Changes to a minibinder against a Halteria grandinella MORN repeat protein

The target is a MORN repeat protein from Halteria grandinella, or possibly one domain of it.

Target sequence: MLDGNRHGYGIVYTTDNYGRAHLYECQWDQGTPIEGRYITIWSFTNSWHKYSGTLSHTYRLHGQGSWHHENGFSYQGGWNEGKWHGQGKAKHIGGSGYEGGWNDGMYHGQGRETDTDGGYREGEWKEQKAIGVHKYYNKEGHLLKIVDEDTKEELTEEEYQKRLK

The site spans strands rich in aromatic residues, including Y38, W42, W67, F73, W79, H92, W102 and Y107. The adjoining loops carry hydrophobic residues such as F44 and W84, and charged ones such as K83, D104, E127 and K129.

The binder has 78 residues and meets the target mainly through helices 1 and 3.

Starting sequence: DELDKVIDELVKLLKEVEKLKEEGKFEDALKVAFKILDIVDKYAEKFKDSPRFKTISDYSFLNAEMTQDALAESLRNQ

Predicted starting complex, target first:
Amino acid sequence: MLDGNRHGYGIVYTTDNYGRAHLYECQWDQGTPIEGRYITIWSFTNSWHKYSGTLSHTYRLHGQGSWHHENGFSYQGGWNEGKWHGQGKAKHIGGSGYEGGWNDGMYHGQGRETDTDGGYREGEWKEQKAIGVHKYYNKEGHLLKIVDEDTKEELTEEEYQKRLK
Amino acid sequence: DELDKVIDELVKLLKEVEKLKEEGKFEDALKVAFKILDIVDKYAEKFKDSPRFKTISDYSFLNAEMTQDALAESLRNQ
């Protein structure tokens, strides 16, 4: 047992200056949290949040983890200092969401956005916006249309193939 | 269109929150985070069927939570 530093499994309960309770249930290495669960009840938003996964040495959500909000929203994937990052999947009640790349909490790189009816679009994203060519599908996976999101031009399959050359 | 304009404004403000936090201006960062939530609330019904809007809205609540944590931490260190 290391005096003055947490090591191994532990539970820490604290209250911040705004009256919010914070519960950390995690593994510790010489005072630094490694992995665990974090739960808080937000006094000003009147909601709870739960995270399970890796924490940074500054107690921020980091690495790989799952986050759940009381309203039914969830995110599973990469985190960088409390921000959705890398590869991940966000889901809402009703089945809509996004799976793909993230940078600082926003859609980034290749990804698929799914609507509530199960239809989806796939393509490249930057700062929450679709860029370049996106393909749209119904819930059965049948291609419905091809759109250049930079110009909003709908393309025939032939026109799309010509652009690849 | 109107959704793209709202998304652009939210992205701009989220970047400003991060800049203010990096500058140690945590009270100012929290004010911007609450401005973001006001915009989210204003457009919530109008864009309730947009997955793009819904995800940035949920991220905006997380952002406000993390910003408040940063302010609380800064006050303990004074």
């Amino acid at each position: 047992m290391l005096d003055g530093n947490r090591h191994g499994y532990g539970i820490v309960y604290t209250t911040d200056n705004y009256g919010r309770a914070h519960l950390y249930e995690c593994q510790w290495d010489q005072g630094t949290p490694i992995e665990g669960r974090y739960i808080t009840i937000w006094s000003f938003t009147n909601s709870w949040h739960k995270y399970s996964g890796t924490l940074s040495h500054t107690y921020r959500l980091h690495g790989q983890g799952s986050w759940h909000h009381e309203n039914g929203f969830s995110y599973q994937g990469g985190w960088n200092e409390g921000k959705w990052h890398g590869q991940g999947k966000a889901k809402h009640i009703g089945g809509s969401g996004y799976e793909g790349g993230w940078n600082d909490g926003m859609y980034h790189g290749q990804g698929r956005e799914t609507d509530t009816d199960g239809g989806y679009r796939e393509g490249e994203w930057k700062e929450q916006k679709a860029i370049g060519v996106h393909k749209y599908y119904n819930k059965e996976g049948h291609l419905l249309k091809i759109v250049d999101e930079d110009t909003k031009e709908e393309l025939t399959e032939e026109e799309y193939q010509k652009r690849l050359k | 269109d109107e959704l793209d304009k709202v998304i652009d404004e939210l992205v701009k403000l989220l970047k400003e929150v991060e800049k203010l936090k990096e500058e140690g201006k945590f009270e100012d960062a929290l004010k911007v985070a609450f401005k973001i939530l006001d915009i989210v609330d204003k457009y919530a019904e109008k864009f309730k069927d947009s997955p793009r809007f819904k995800t940035i809205s949920d991220y905006s609540f997380l952002n406000a939570e993390m910003t408040q944590d940063a302010l609380a931490e800064s006050l303990r260190n004074q």

All structures and binding outcomes here are computed, and none is measured. Each round alters the parent sequence, meaning the best design so far. Changed positions always belong to the binder, and the residues they contact belong to the target.

Round 1. The binder with P51L and T55Q is predicted to fall far short of the parent sequence. In helix 3, L51 keeps proline's packing on target S96 and E113 and adds D115. Q55 lies against W102 and Y107 but lacks threonine's hydrogen bonds to Y107 and Q128. Glutamine may be too long to make them, though the proline replacement could also contribute. The parent stays.

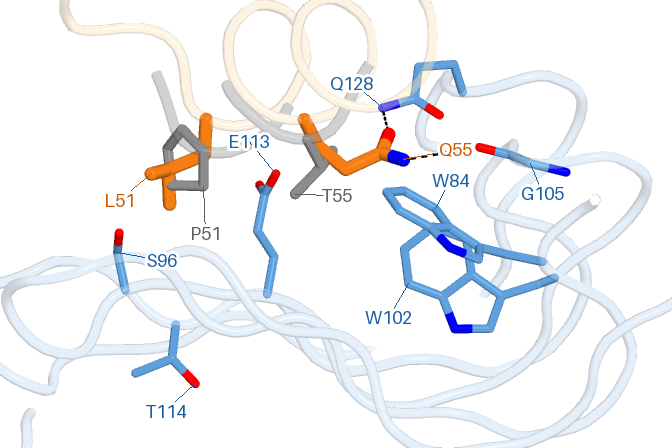
T55Q and P51L near target S96, W102, E113 and Q128, with old side chains gray, new ones orange and target residues blue. In every panel, a dashed line is a polar contact in that particular model; the description keeps to bonds found in a majority of the models.

Round 2. Y59L with L62A, both in helix 3, disfavors predicted binding. Y59 covers target K83, W84, D104 and G105, whereas leucine reaches only G105 and M106. L62 rests among W67, W79 and W84, and alanine trades these for W42. Shrinking both side chains plausibly leaves the tryptophan surface underfilled. Neither change is kept.

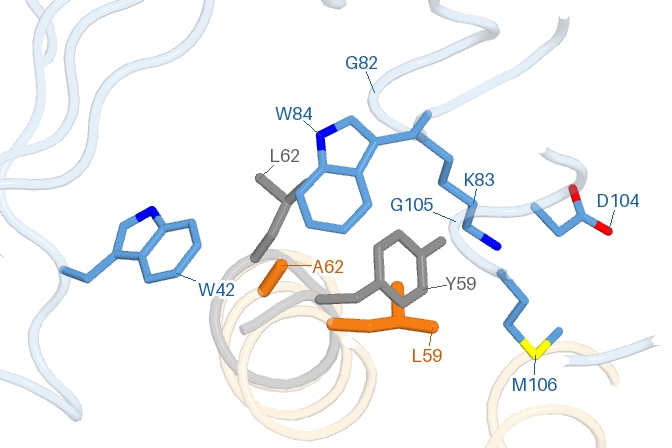
Y59L and L62A with target W42, K83, W84, D104, G105 and M106.

Round 3. Note on V11T and E65V: predicted binding goes down sharply. In helix 1, the more polar T11 keeps valine's contact with target E127 but loses M106. In helix 3, V65 still touches W42 but leaves H49 and cannot make glutamate's hydrogen bonds to either. The cost could come from either position, and both revert.

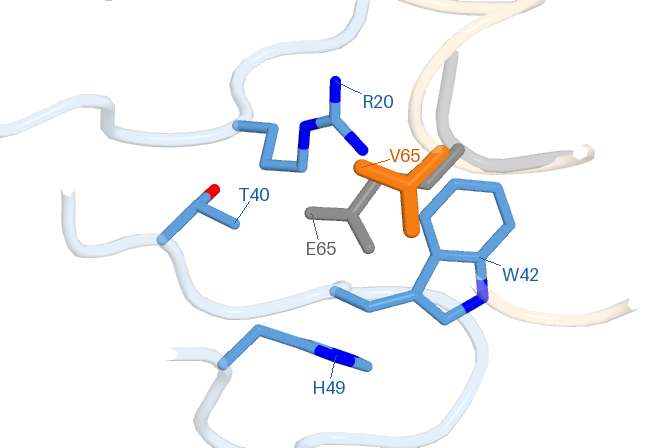
E65V beside target R20, T40, W42 and H49.

Round 4. The binder with D58E and E65K underperforms the parent sequence in the prediction. In helix 3, E58 retains packing on target F73 and adds a hydrogen bond to N71. K65 exchanges hydrogen bonds to W42 and H49 for one to Y38, and stretches across T40, W42 and W67. Holding a positive charge near target R20 may be costly, but the pair does not isolate this. The parent stays.

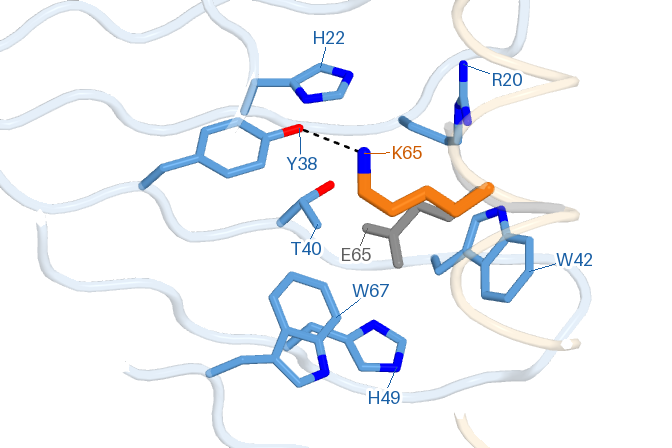
E65K with target R20, Y38, T40, W42, H49 and W67.

Round 5. I7S together with M66K strongly disfavors modelled binding. I7 in helix 1 lies against target Q128, which the small serine hardly reaches. M66 in helix 3 only grazes G82, and lysine is similarly loose near Y38 and L61. Binder R52 also loses W125. Replacing two hydrophobic side chains with polar ones may weaken packing, so far without distinguishing which matters. Both are dropped.

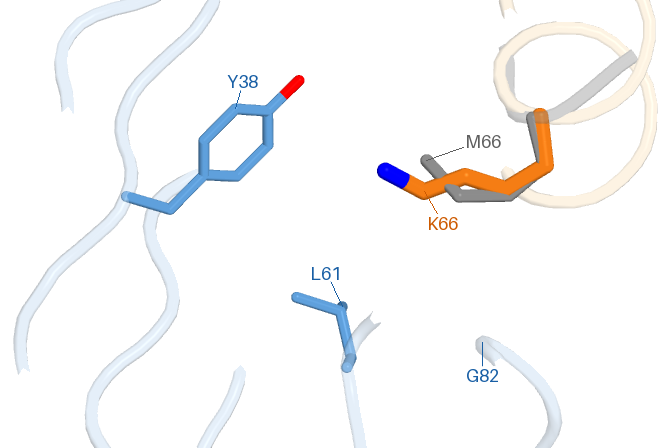
M66K near target Y38, L61 and G82.

Round 6. Note on E18D and R76K: predicted binding stays about level. The shorter D18 in helix 1 preserves the salt bridge to target K83, though it sits near the like-charged D104. At the end of helix 3, arginine and lysine both only skim the area around N17. Both changes conserve charge, which probably explains the tolerance. The parent is retained.

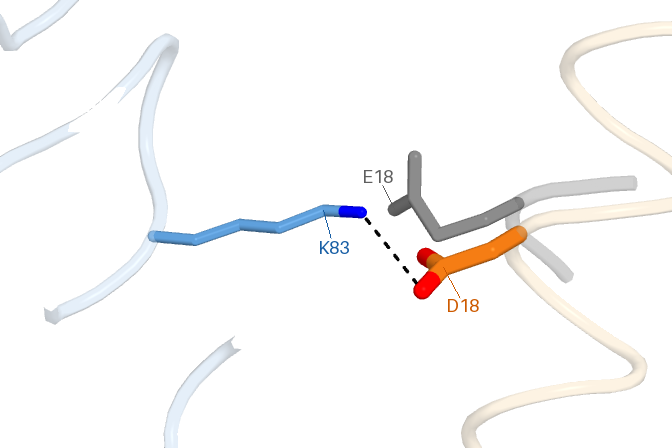
E18D beside target K83.

Round 7. The binder with E65G and D69E is predicted to outbind the parent sequence. G65 gives up the hydrogen bonds to target W42 and H49. One helical turn away, D69 pairs with R20 but sits near the acidic D16; the longer E69 instead packs on H22 and hydrogen bonds to Y38 and W42. Binder L37 and F61 also pick up target F44 and T45, respectively. Removing one side chain may make room for the other. Both changes enter the parent sequence.

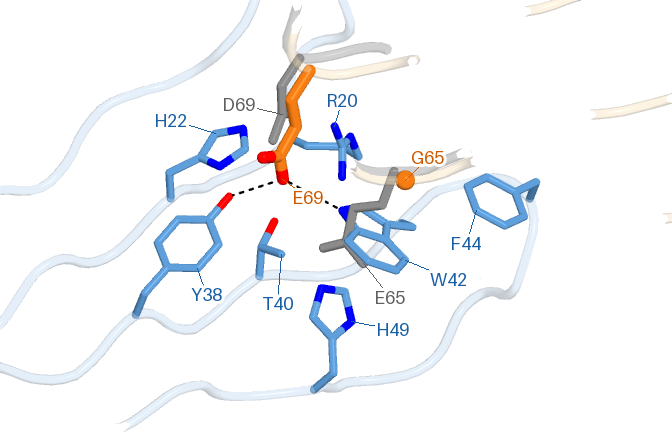
D69E and E65G with target R20, H22, Y38, W42, F44 and H49.

Round 8. G65D with Q68E, in helix 3, disfavors predicted binding. D65 restores packing on target W42 and H49 and a hydrogen bond to H49. E68 still lies on Y18 and R20, but its hydrogen bond to R20 now involves backbone. Binder E69 and M66 lose their links to W42. Clustering acids at 65, 68 and 69 may unsettle this stretch. Neither is adopted.

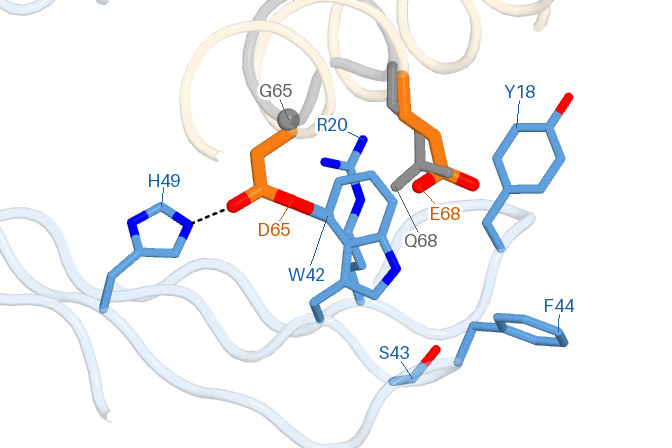
Q68E and G65D near target Y18, R20, W42, F44 and H49.

Round 9. Note on P51I and G65D: computed binding is essentially unchanged. I51 adds target G97 to proline's contacts with S96, E113 and D115, but lacks the backbone hydrogen bond to Y107. D65 again bonds to H49, while binder K54 loses its bond to S96. Both changes may be neutral, or they may offset each other. The parent stays.

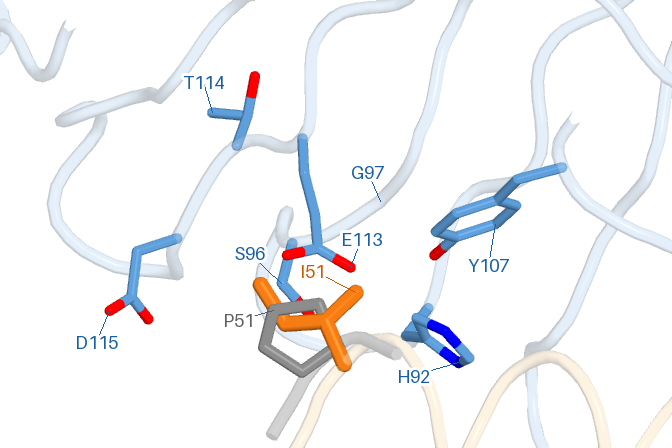
P51I with target S96, G97, Y107, E113 and D115.

Round 10. The binder with Y59W and L75F is expected to underperform the parent sequence. Tryptophan covers the same target residues as tyrosine, so its larger ring finds no new partner. Late in helix 3, F75 settles against N17, which leucine only brushes. Elsewhere, binder E73 loses its salt bridge to target R60 and M66 moves from W42 to L61. The added bulk may shift the helix. Both changes are discarded.

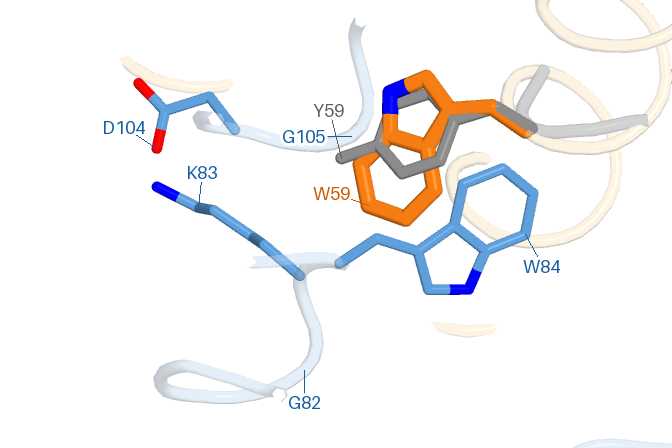
Y59W against target K83, W84, D104 and G105.

Round 11. A64V with M66L has a roughly neutral influence on predicted binding. V64 rests on target F44 just as alanine does, and L66 contacts G82 where methionine contacts W42. These helix 3 positions seem to accept modest exchanges among aliphatic side chains. The parent carries on unchanged.

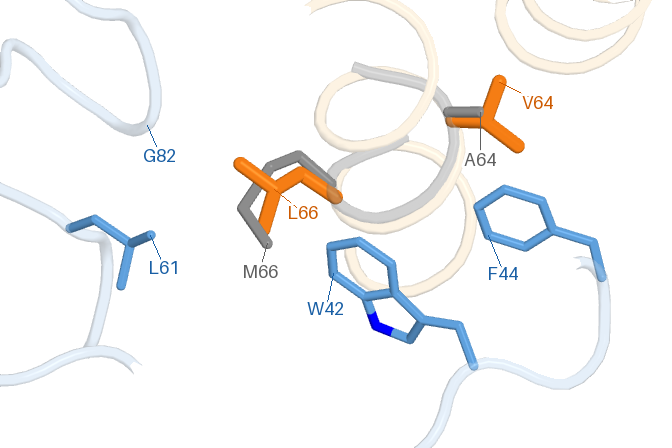
M66L and A64V with target W42, F44, L61 and G82.

Round 12. Note on K15L and Y59R: predicted binding goes down steeply. Leucine at 15 removes the salt bridge from helix 1 to target E127. R59 keeps W84 and G105 and gains a salt bridge and a hydrogen bond to D104, but leaves K83. The new ion pair may not repay the lost one, particularly with the positive K83 nearby. Neither change is kept.

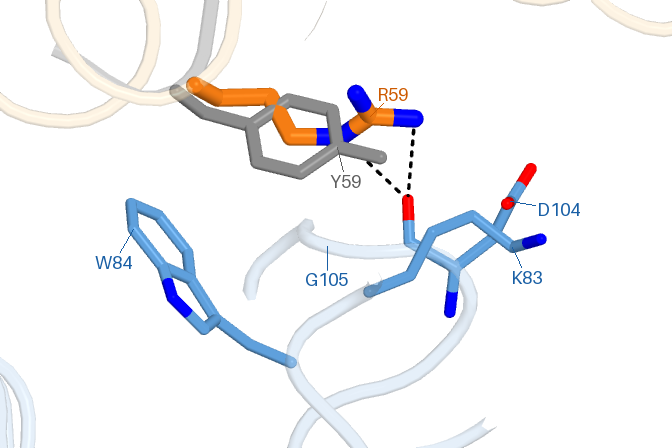
Y59R near target K83, W84, D104 and G105.

Round 13. The binder with I56L and Y59S about matches the parent sequence in the model. In helix 3, L56 preserves isoleucine's packing on target Q128. S59 gives up much of tyrosine's coverage, but touches W84 and hydrogen bonds to the backbone of G105. That bond may compensate, so a ring at 59 does not appear essential, at least alongside L56. The parent stays.

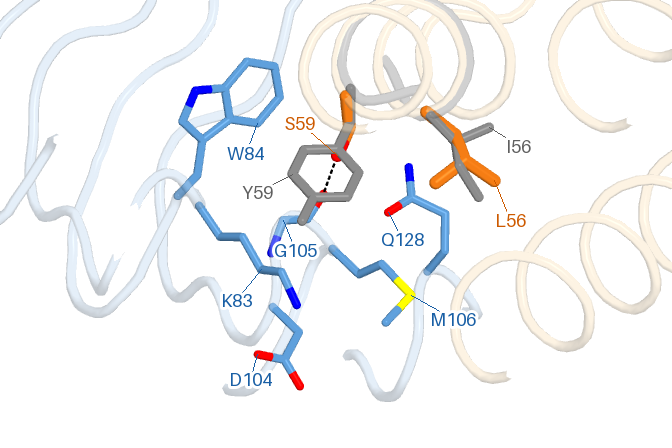
Y59S and I56L with target K83, W84, D104, G105 and Q128.

Round 14. K15P combined with E69A disfavors computed binding. P15 loses the salt bridge to target E127 and places a helix-breaking residue inside helix 1; the bridge from binder E18 to target K83 also disappears. A69 has no lasting contact, forfeiting H22, Y38 and W42. Either loss could account for the decline, and both changes are dropped.

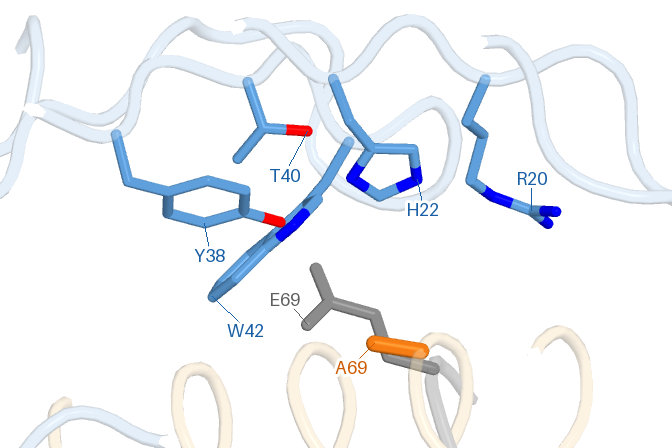
E69A near target R20, H22, Y38 and W42.

Round 15. Note on I7F and T55D: predicted binding goes down by a wide margin. F7 touches target Q128 as isoleucine does. D55 keeps threonine's packing on W102 and Y107 and hydrogen bonds to H92 and Y107, though the backbone bond to H92 goes. Binder P51 slips from S96 and D115 toward G97. These shifts hardly explain so large a drop; burying a charge among aromatic rings is one possible cause. The parent stays.

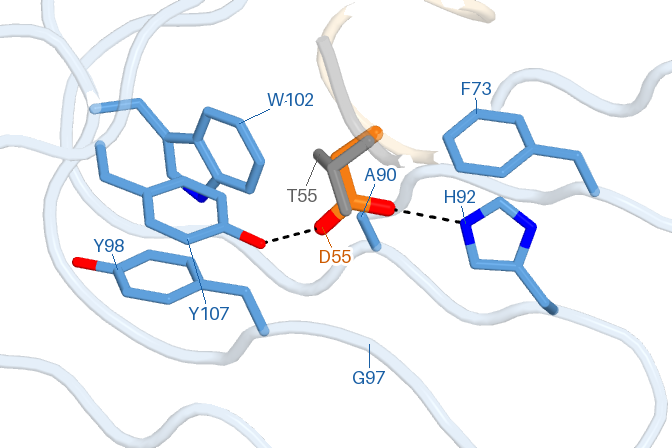
T55D among target F73, H92, W102 and Y107.

Round 16. The binder with Y59F and A64F is predicted to underperform the parent sequence. F59 lacks the hydroxyl but keeps all of tyrosine's packing partners. F64 loses alanine's contact with target F44 and finds no stable replacement. Since valine keeps that contact in round 11, a ring may be too bulky at 64, although the missing hydroxyl could matter too. Both revert.

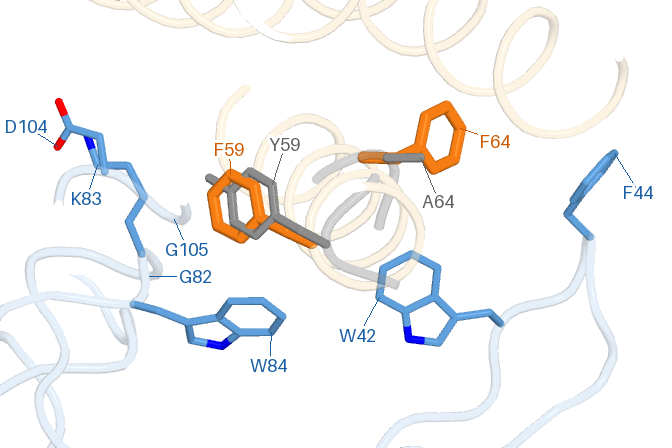
Y59F and A64F with target F44, K83, W84, D104 and G105.

Round 17. Y59M with L71F heavily disfavors predicted binding. M59 retains target K83, W84 and G105 but not D104, and position 71 in helix 3 only grazes Y18 with either side chain. Binder L62 loses W84, and binder E73 its salt bridge to R60. The helix may be seated less well, but the contacts only partly explain the size of the effect. The parent is retained.

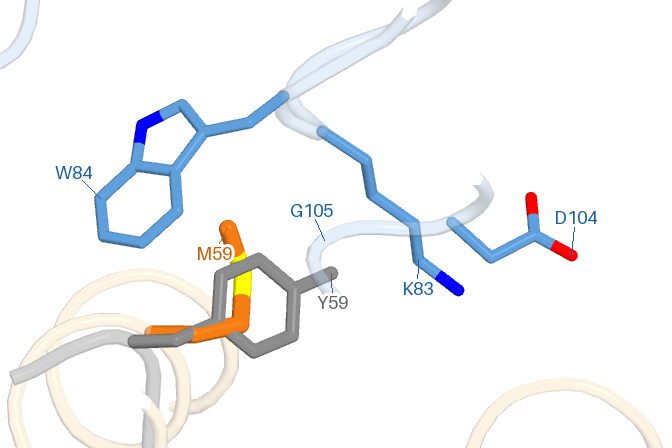
Y59M beside target K83, W84, D104 and G105.

Round 18. Note on P51I and D58E: predicted binding goes up. I51 again extends packing to target G97 while losing the backbone bond to Y107. E58 stays on F73 and trades aspartate's hydrogen bond to H92 for bonds to H69 and N71, probably through its longer reach. Each change has appeared before with a different partner and no gain, so neither earns the credit alone. Both are carried forward.

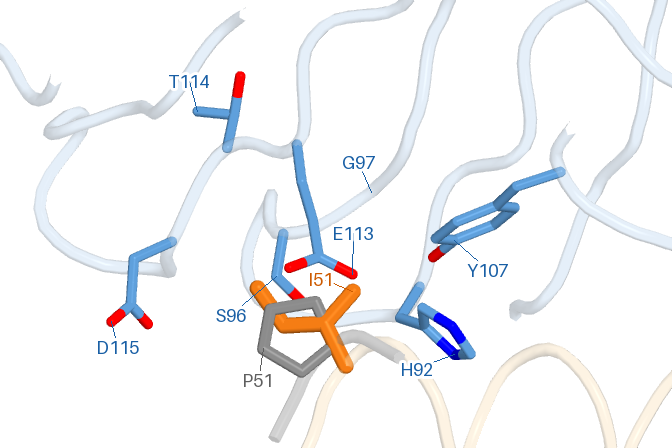
P51I near target H92, S96, G97, Y107, E113 and D115.

The best design comes from round 18 and carries P51I, D58E, E65G and D69E. It is predicted to bind far better than the start, and its modelled interface is confident.

Final sequence: DELDKVIDELVKLLKEVEKLKEEGKFEDALKVAFKILDIVDKYAEKFKDSIRFKTISEYSFLNAGMTQEALAESLRNQ

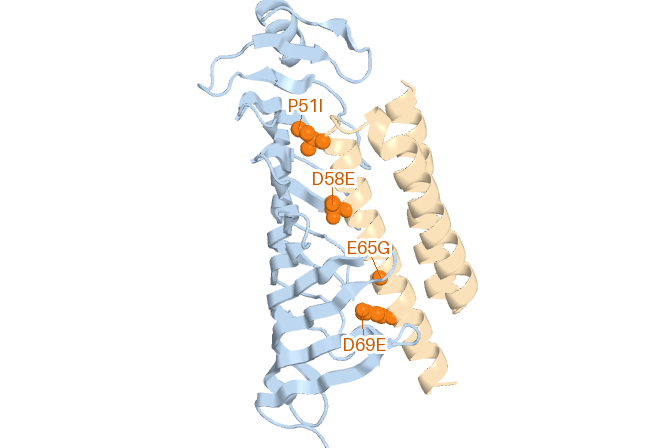
The final complex, with the target pale blue, the binder pale orange and side chains that differ from the start as orange spheres.

The predictions favor a binder that lays helix 3 along the target's aromatic strands, although paired changes make each single preference an inference. They favor hydrophobic L62 among target W67, W79 and W84, and small, neutral T55 bonding to H92 and Y107. Glutamates suit 58 and 69, reaching target H69 and N71, and H22 and Y38, respectively; these gains come with isoleucine at 51 and glycine at 65. Tyrosine at 59 covers the loops around W84 and G105, with serine a tolerated alternative alongside L56. Small aliphatic residues suit 64, and methionine or leucine suits 66. Binder R52, never varied, lies against target Y107, W125 and Q128.

On helix 1, the favored pattern is aliphatic I7 and V11 against target Q128 and M106, with complementary charges: D8 for K129, K15 for E127 and an acid at 18 for K83. The predictions argue against polar replacements at 7, 11 and 66, loss of the charge at 15, glutamine or aspartate at 55, alanine at 62 or 69, acids crowded at 65, 68 and 69, and phenylalanine at 7, 64, 71 or 75.